Swapping side chains on an antibody against a TOBE domain

The target is a TOBE domain-containing protein from Flammeovirga: MNRFTGIITRIDGQQNIHQLSIQLNDVSFRALIIDHEINPINFSVGDKVGVIFKDSEVFMGKDHIEHISIQNQVSGVIKNIEIGDVLSRVFLETSIGMVSSLISSSSVKRLDFKKGEKACAFIKTNEIILEKI

The starting antibody Fv, numbered sequentially along each chain: VH: EVKLLESGGGLVQPGGSLKLSCAASGFTFSHYMMNWVRQAPGKGLEWIGEIDQASTIINYTPSLKDKFIISRDNAKNTLYLQMIKVRSEDTALYYCVRENVAQNALASWGQGTLVTVSA VL: QAVVTQESALTTSPGETVTLTCRSSTGAITEVFGVNWVQEKPDHLFTGLIGGTSTRIPGVPARFSGSLIGDKAALTITGAQTEDEAIYFCALWHDKQWVFGGGTKLTVL

Computed backbone of the complex, before any changes:
């Protein structure tokens, strides 16, 4: 489980669907919030929030990809890889902290991920969980 | 290495104004929220306020809101604190603090600049 | 306004485990991300230790840990050392402001 903090800088959308922009140091995350409560949204610009996402929802690539619909992309350096039989955990040191990704061991081999190399983590906007501080 | 160097402190008369500066180096200044904190002689810490990376979100301790103006110049890597109509209780060490937002952390502190409001 | 309360002073010995606490006048501290711990050493040398309630800032020794214990936030020093003699402040993020406690003077004899 990846756990960070950010500040809400923008809220887009209306009714029960909102996209929030959250600043984490130098990285701006986007989160899609679907509000089913009587009060459609209780976040405001300037709020500090926990930014939470599962390591199983973090995709890995070798570099930033401009022509892809995934909006959250965080570049860093691979600090460590824990190789299992089926699943491997990649630890990426980034400007926002350590990001962990749980991907198939075959993907680690196919992409030739190695400690000390550059890589990029990708997270979909609908996989971000926000909590008020 | 993160370095924060406050300046502009000194002796000021009650009712005067003073502008403090904090020169930042060793990191990309425009990527971080910045804070001012003060410590009066023999007292604890008092948070004055914070400013975000783009100067669009500025928060103050409510009782201090009309006494201080926080600003920043990202091109000069400098944080500012404008003090307005100072009083004797404003005598303190004033600290510049870099916030690591991703960890919600008041992580890096300067050495402070002393403001003395003479009676 | 919220008032943050800390022990005024604590004494420990080298090798002992000591826990400093931080309490809010507004009720139990339940925020998983809202607590900071800051160390002040002589000549007003301030260093951040813990952010986000339990996250150790890079470069801070592993003997320092942050947690929530009951209704309070806690800083635990596991195996205190003589250089840990300092004043420790907690800060709570509450209502769009940082609110500092009064500080705990830790003496290591």
């Amino acid at each position: 489980m990846n756990r960070f903090t950010g500040i809400i800088t923008r809220i887009d959308g209306q009714q029960n669907i909102h996209q929030l922009s959250i600043q984490l140091n130098d990285v701006s995350f986007r989160a899609l919030i679907i509000d089913h409560e009587i009060n459609p949204i209780n976040f405001s610009v300037g709020d500090k929030v926990g930014v939470i996402f599962k390591d199983s929802e973090v995709f890995m690539g070798k570099d930033h990809i401009e022509h892809i619909s995934i909006q959250n992309q965080v570049s860093g350096v691979i600090k460590n890889i824990e190789i299992g039989d089926v699943l491997s955990r990649v630890f990426l040191e980034t400007s926002i902290g350590m990001v962990s990704s749980l991907i198939s061991s075959s993907s680690v081999k196919r992409l030739d991920f190695k400690k000390g190399e550059k890589a990029c983590a990708f997270i979909k906007t609908n996989e971000i969980i926000l909590e008020k501080i | 290495e993160v370095k924060l160097l406050e300046s502009g402190g000194g002796l000021v008369q009650p009712g005067g104004s003073l502008k403090l500066s904090c020169a930042a180096s060793g990191f990309t200044f425009s990527h971080y929220m910045m804070n001012w904190v003060r410590q009066a002689p023999g007292k604890g810490l008092e948070w004055i306020g914070e400013i975000d990376q783009a100067s669009t979100i500025i928060n103050y301790t409510p009782s201090l809101k009309d006494k201080f103006i926080i600003s920043r110049d990202n091109a000069k890597n400098t944080l500012y604190l404008q003090m307005i109509k100072v009083r004797s209780e404003d005598t303190a060490l004033y600290y510049c603090v870099r916030e690591n937002v991703a960890q919600n952390a008041l992580a890096s502190w300067g050495q402070g600049t002393l403001v003395t409001v003479s009676a | 306004q919220a008032v943050v309360t800390q022990e005024s002073a604590l004494t420990t010995s080298p090798g002992e485990t000591v826990t400093l606490t931080c309490r809010s006048s507004t009720g139990a501290i339940t925020e998983v991300f809202g607590v900071n711990w800051v160390q002040e050493k002589p000549d007003h040398l301030f260093t951040g230790l813990i952010g986000g309630t339990s996250t150790r800032i890079p470069g801070v020794p592993a003997r320092f840990s942050g947690s929530l214990i009951g209704d309070k936030a806690a800083l635990t020093i596991t195996g205190a050392q003589t250089e840990d003699e300092a004043i420790y402040f907690c800060a709570l993020w509450h209502d769009k402001q940082w609110v500092f406690g009064g500080g705990t003077k830790l003496t290591v004899l």

All structures and changes in binding here are predicted rather than measured.

Problem: Does heavy-chain D52N+V101L leave predicted binding unchanged?

Solution: No, it goes up, and both swaps are kept. In CDR-H3, valine 101 rests on target G6. The longer leucine also reaches I7 and K48 on the target's strands, preserving a backbone hydrogen bond to target N25. Position 52, in CDR-H2, makes no lasting contact either way, so fuller packing is the likelier cause.

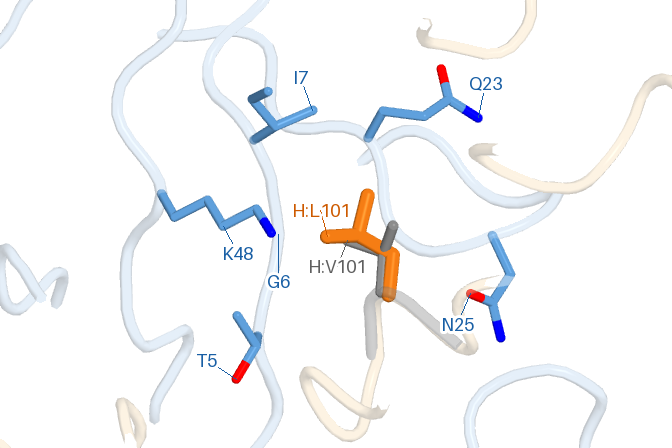
Heavy-chain V101L beside target G6, I7, N25 and K48, with the old side chain gray, the new one orange and the target blue. Here and below, any dashes link polar atoms that lie close in one sampled model; the discussion ignores those that don't recur across predictions.

Problem: Is heavy-chain L101I+A107E predicted to bind more strongly or more weakly than the best design so far?

Solution: More strongly, so both swaps stay. Isoleucine, branching nearer the backbone, keeps leucine's contacts and adds target T5 and L24, although light-chain F33 leaves target I52. Position 107 in CDR-H3 has no stable contact before or after, which suggests that isoleucine's shape is what helps.

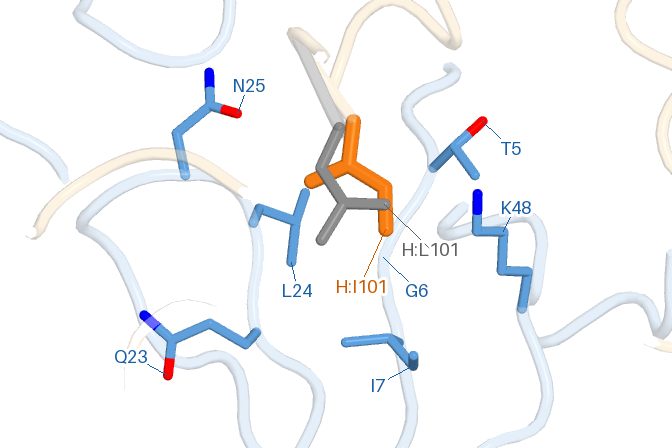
Heavy-chain L101I among target T5, G6, I7, L24 and K48.

Problem: Does the heavy-chain H31S+N100Y variant hold the target more tightly?

Solution: Seemingly not; its predicted grip loosens sharply, and it is dropped. Serine 31 in CDR-H1 still meets target D26, as histidine did. But N100 in CDR-H3 was hydrogen-bonding to N25 on that same target loop, which tyrosine only grazes. Heavy-chain I101 also loses target I7. The bulky ring may crowd a spot suited to a compact polar group.

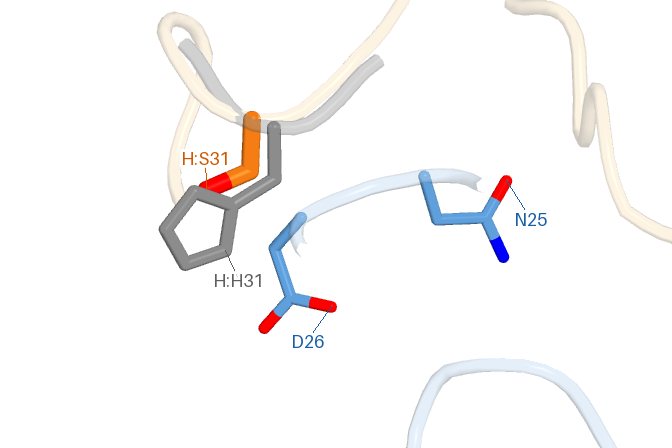
Heavy-chain H31S near target N25 and D26.

Problem: Is predicted binding worse after heavy-chain Q103S+N104L?

Solution: No, it is about the same, and the pair is not adopted. In CDR-H3, the short serine loses glutamine's hydrogen bond to the backbone of target I96, while leucine lies against target T5 as asparagine did. Heavy-chain A102 loses its backbone bond to target N25. Either these bonds add little or leucine compensates.

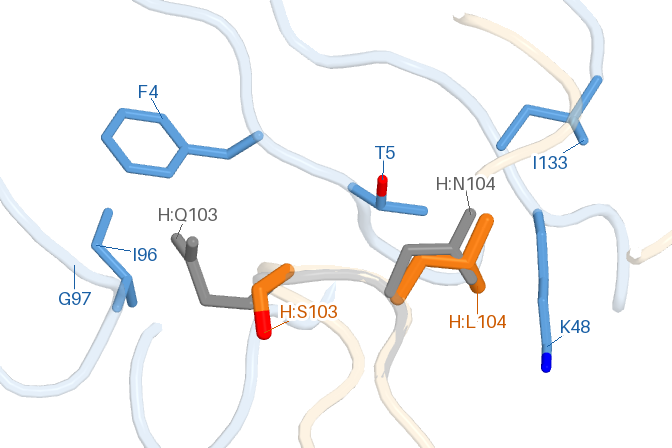
Heavy-chain Q103S+N104L near target T5, I96 and G97.

Problem: Does heavy-chain E50Y+N100H leave predicted binding unchanged?

Solution: Yes, essentially, so the best design so far stands. E50 in CDR-H2 gives up its salt bridge to target K48, but tyrosine touches target I7 and hydrogen-bonds to the G46 backbone. Histidine 100 keeps the bond to target N25, adds one to the S95 backbone and meets I96. These gains may balance the lost bridge and some lost packing by heavy-chain Y32 and I101.

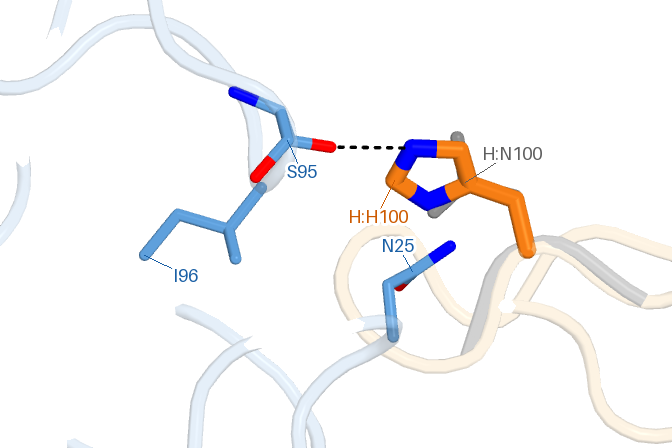
Heavy-chain N100H beside target N25, S95 and I96.

Problem: Is heavy-chain Y32R+I101Y a stronger or a weaker predicted binder than the best design so far?

Solution: A weaker one, and it is set aside. In CDR-H1, Y32 lay against target N25, which the flexible arginine scarcely reaches. Tyrosine 101 keeps most of isoleucine's contacts but misses target L24, and heavy-chain E50 loses its bridge to target K48. A flat ring may fit this patch less well than a branched chain.

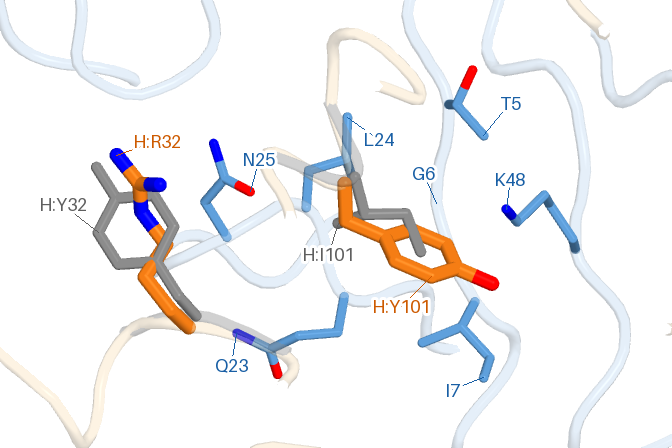
Heavy-chain Y32R+I101Y near target T5, I7, L24, N25 and K48.

Problem: Does heavy-chain Y32I with light-chain K96G tighten the hold?

Solution: Seemingly not; the modelled grip loosens, and neither swap is kept. Isoleucine 32 loses the ring's contact with target N25. In CDR-L3, glycine has no side chain to replace lysine's salt bridge to D47 on a target strand. Either loss could explain the decline.

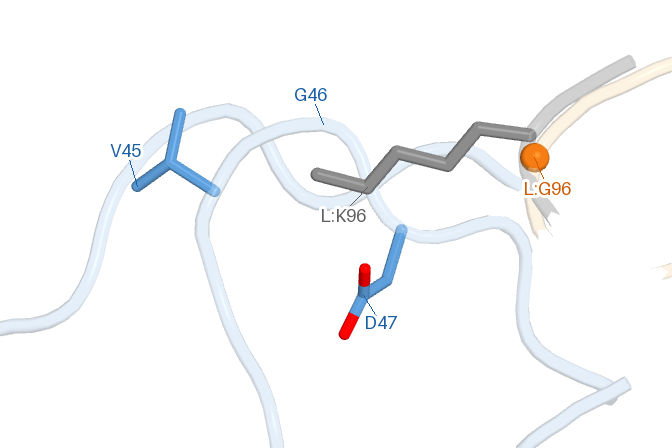
Light-chain K96G near target V45, G46 and D47.

Problem: Is this a worse predicted binder after heavy-chain N100Q+Q103Y?

Solution: Yes, far worse, so the pair goes. Glutamine 100 still hydrogen-bonds to target N25, while tyrosine 103 trades the bond to target I96 for contact with G97. Between them, heavy-chain I101 loses target I7 and A102 loses its bond to target N25. The larger side chains may unsettle CDR-H3; keeping the bond at 100 is evidently not enough.

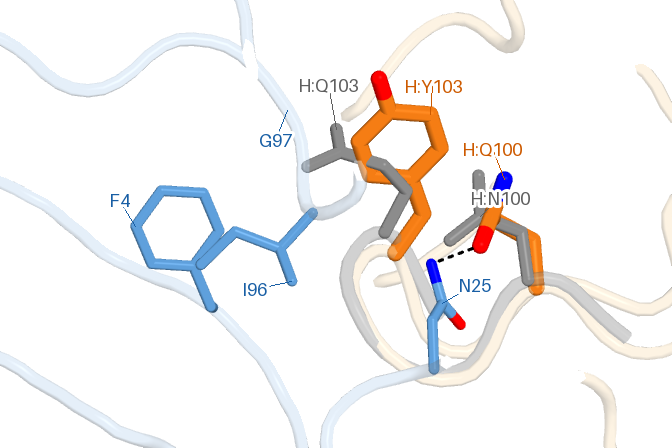
Heavy-chain N100Q+Q103Y near target N25, I96 and G97.

Problem: Does heavy-chain H31R+E50Q leave computed binding where it was?

Solution: No, it goes down, and the swaps are discarded. Arginine 31 adds a salt bridge to target D26, but the uncharged glutamine 50 loses the one to target K48. Heavy-chain I101 also slips off target T5 and L24, and heavy-chain Y32 off N25. The new charge pair apparently cannot cover those losses.

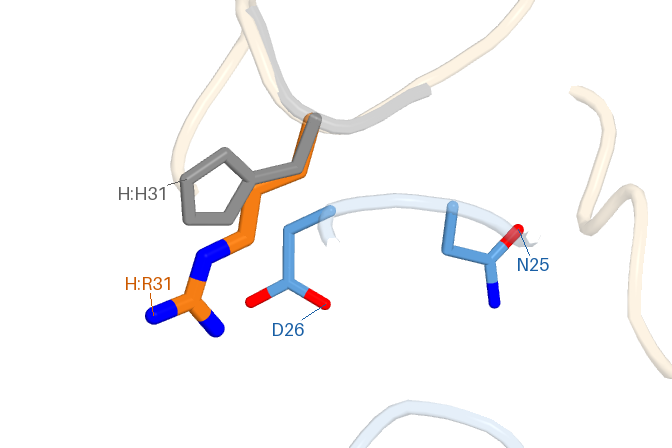
Heavy-chain H31R beside target N25 and D26.

Problem: Is heavy-chain N52T+I57L expected to bind more strongly or more weakly than the best design so far?

Solution: Neither; it is about equivalent and is not carried forward. In CDR-H2, asparagine 52 only brushed target T9, whereas threonine sits against target I7. Leucine 57 keeps target I7 and V45 but loses T9 and G46, and light-chain K96 picks up G46. The packing seems merely redistributed.

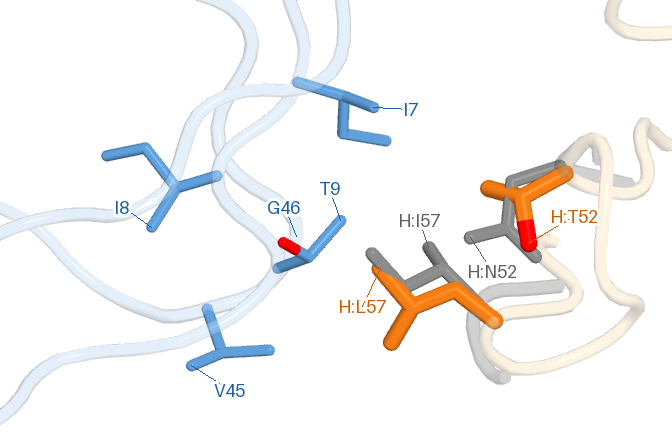
Heavy-chain N52T+I57L near target I7, T9, V45 and G46.

Problem: Does the heavy-chain N100L+A102G variant grip more tightly?

Solution: Seemingly not; its predicted hold is much looser, and it is dropped. Leucine's side chain cannot hydrogen-bond to target N25. Glycine 102 keeps the backbone bonds to target T5 and N25, but lacks the methyl group that touched L24 and I96. It may also make CDR-H3 floppier.

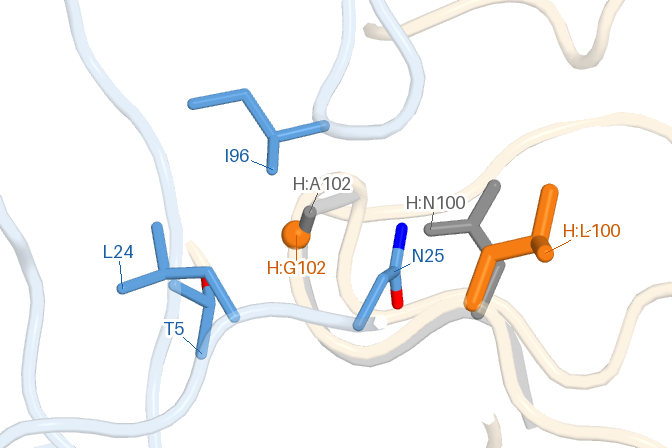
Heavy-chain N100L+A102G near target T5, L24, N25 and I96.

Problem: Does heavy-chain E50N+I101F make a worse predicted binder?

Solution: Yes, a far worse one, so neither swap stays. The short, neutral asparagine loses the bridge to target K48, and phenylalanine, like tyrosine earlier, misses target L24. Light-chain W93 also leaves target I133. Both variants with a ring at 101 lack the E50 bridge too, so shape and charge cannot be separated.

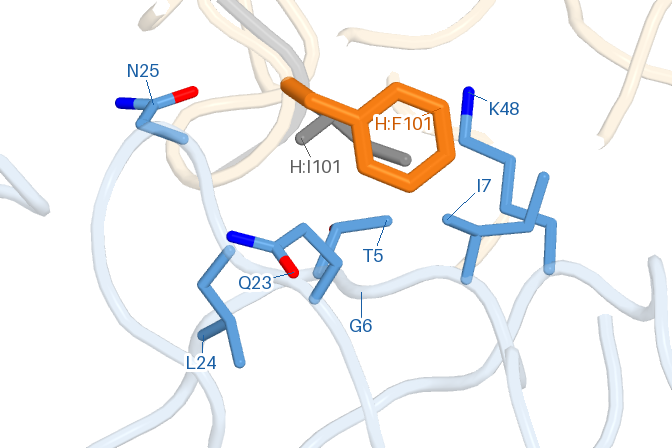
Heavy-chain I101F among target T5, G6, I7, L24 and K48.

Problem: Does heavy-chain N59L with light-chain K96R leave predicted binding unchanged?

Solution: No, it goes up, and this becomes the best design so far. Arginine keeps the salt bridge to target D47, and its broader tip suits the added hydrogen bond to the V45 backbone and contact with G46. Position 59 in CDR-H2 only skims the target with either side chain. The contacts point to arginine, though this step does not isolate it.

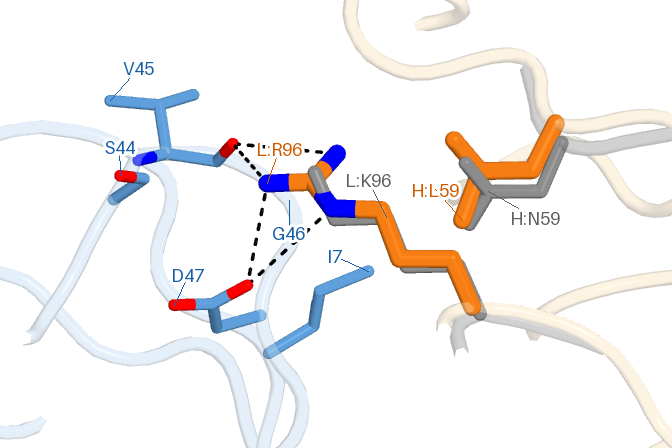
Heavy-chain N59L and light-chain K96R near target I7, V45, G46 and D47.

Problem: Is heavy-chain E99D+N104I a stronger or a weaker predicted binder than the best design so far?

Solution: A weaker one, and it is left behind. In CDR-H3, the shorter aspartate still forms a salt bridge with target K48, and isoleucine still meets target T5. The contacts do not explain the decline.

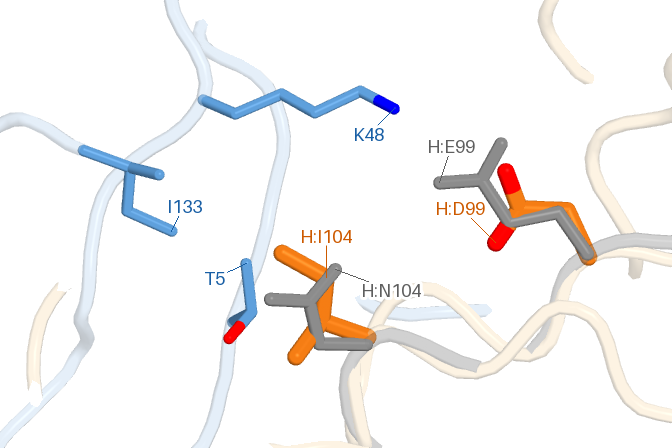
Heavy-chain E99D+N104I near target T5 and K48.

Problem: Does heavy-chain Q53L with light-chain R96K hold on more tightly?

Solution: Seemingly not; the computed grip loosens, so both are dropped. Leucine 53 in CDR-H2 touches target Q23 but loses glutamine's hydrogen bond to the N25 backbone. Heavy-chain Y32 and I101 lose packing too. Lysine reproduces arginine's contacts here, which casts suspicion on Q53L and makes arginine's earlier advantage less certain.

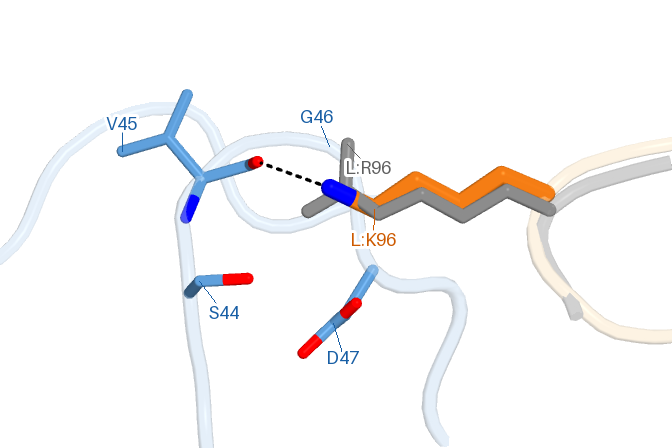
Light-chain R96K beside target V45, G46 and D47.

Problem: Is predicted binding worse after heavy-chain A102W+Q103W?

Solution: Yes, far worse, and the pair is discarded. A102 lay close enough to bond backbone to backbone with target T5, and Q103 bonded to target I96. The tryptophan variant cannot be placed reliably, so its contacts are unknown. Two large rings plausibly leave CDR-H3 no room to settle.

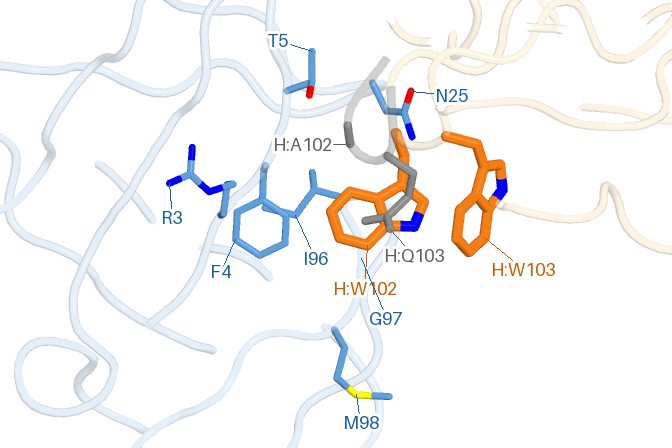
Heavy-chain A102W+Q103W near target T5, N25, I96 and G97.

Problem: Does heavy-chain E50Y+I57H leave modelled binding unchanged?

Solution: No, it goes down, and the swaps are not kept. Tyrosine 50 touches target K48 without pairing with its charge, and histidine 57 keeps target I7 and V45 but loses T9 and G46. Light-chain R96 also loses target V45 and G46. Unlike in the earlier E50Y step, little seems to offset the missing bridge.

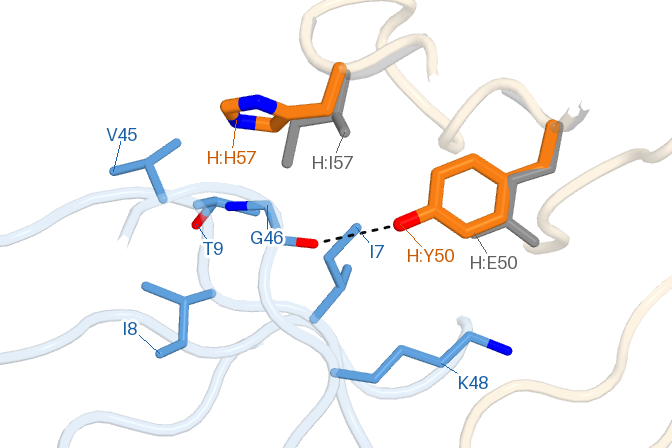
Heavy-chain E50Y+I57H near target I7, T9, V45, G46 and K48.

The best design overall carries heavy-chain D52N+N59L+V101I+A107E and light-chain K96R. It has a confidently modelled interface and is predicted to bind far better than the start: VH: EVKLLESGGGLVQPGGSLKLSCAASGFTFSHYMMNWVRQAPGKGLEWIGEINQASTIILYTPSLKDKFIISRDNAKNTLYLQMIKVRSEDTALYYCVRENIAQNALESWGQGTLVTVSA VL: QAVVTQESALTTSPGETVTLTCRSSTGAITEVFGVNWVQEKPDHLFTGLIGGTSTRIPGVPARFSGSLIGDKAALTITGAQTEDEAIYFCALWHDRQWVFGGGTKLTVL

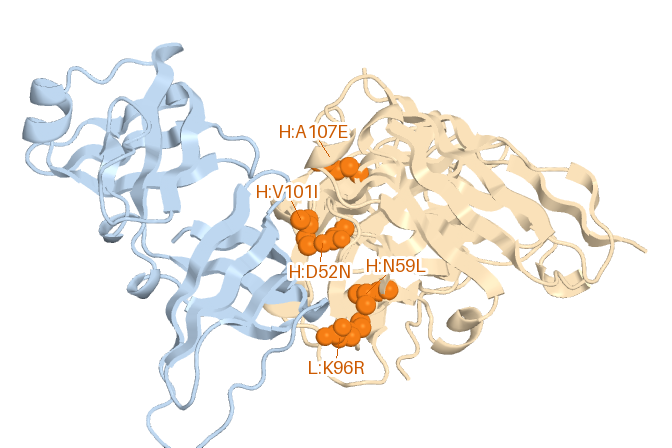
The final complex, with the target pale blue, the binder pale orange and side chains that differ from the start as orange spheres.

Every step pairs two swaps, so lessons about single positions are inferences. The predictions favor a branched aliphatic side chain at heavy-chain 101, preferably isoleucine, covering target T5, G6, I7, L24 and K48. Beside it, a small A102 lies against the target strand, while heavy-chain I57 or a similar residue covers target I7 and V45.

Around target N25, they favor a compact hydrogen-bonding residue at heavy-chain 100 (asparagine, perhaps histidine), with heavy-chain Y32 and Q53 retained. They also favor matched charges: heavy-chain E50 and E99 facing target K48, and a positive light-chain 96, tentatively arginine, facing target D47.

The predictions disfavor large aromatics across heavy-chain 100 to 103, glycine at heavy-chain 102 or light-chain 96, and giving up the E50 salt bridge without new contacts to repay it.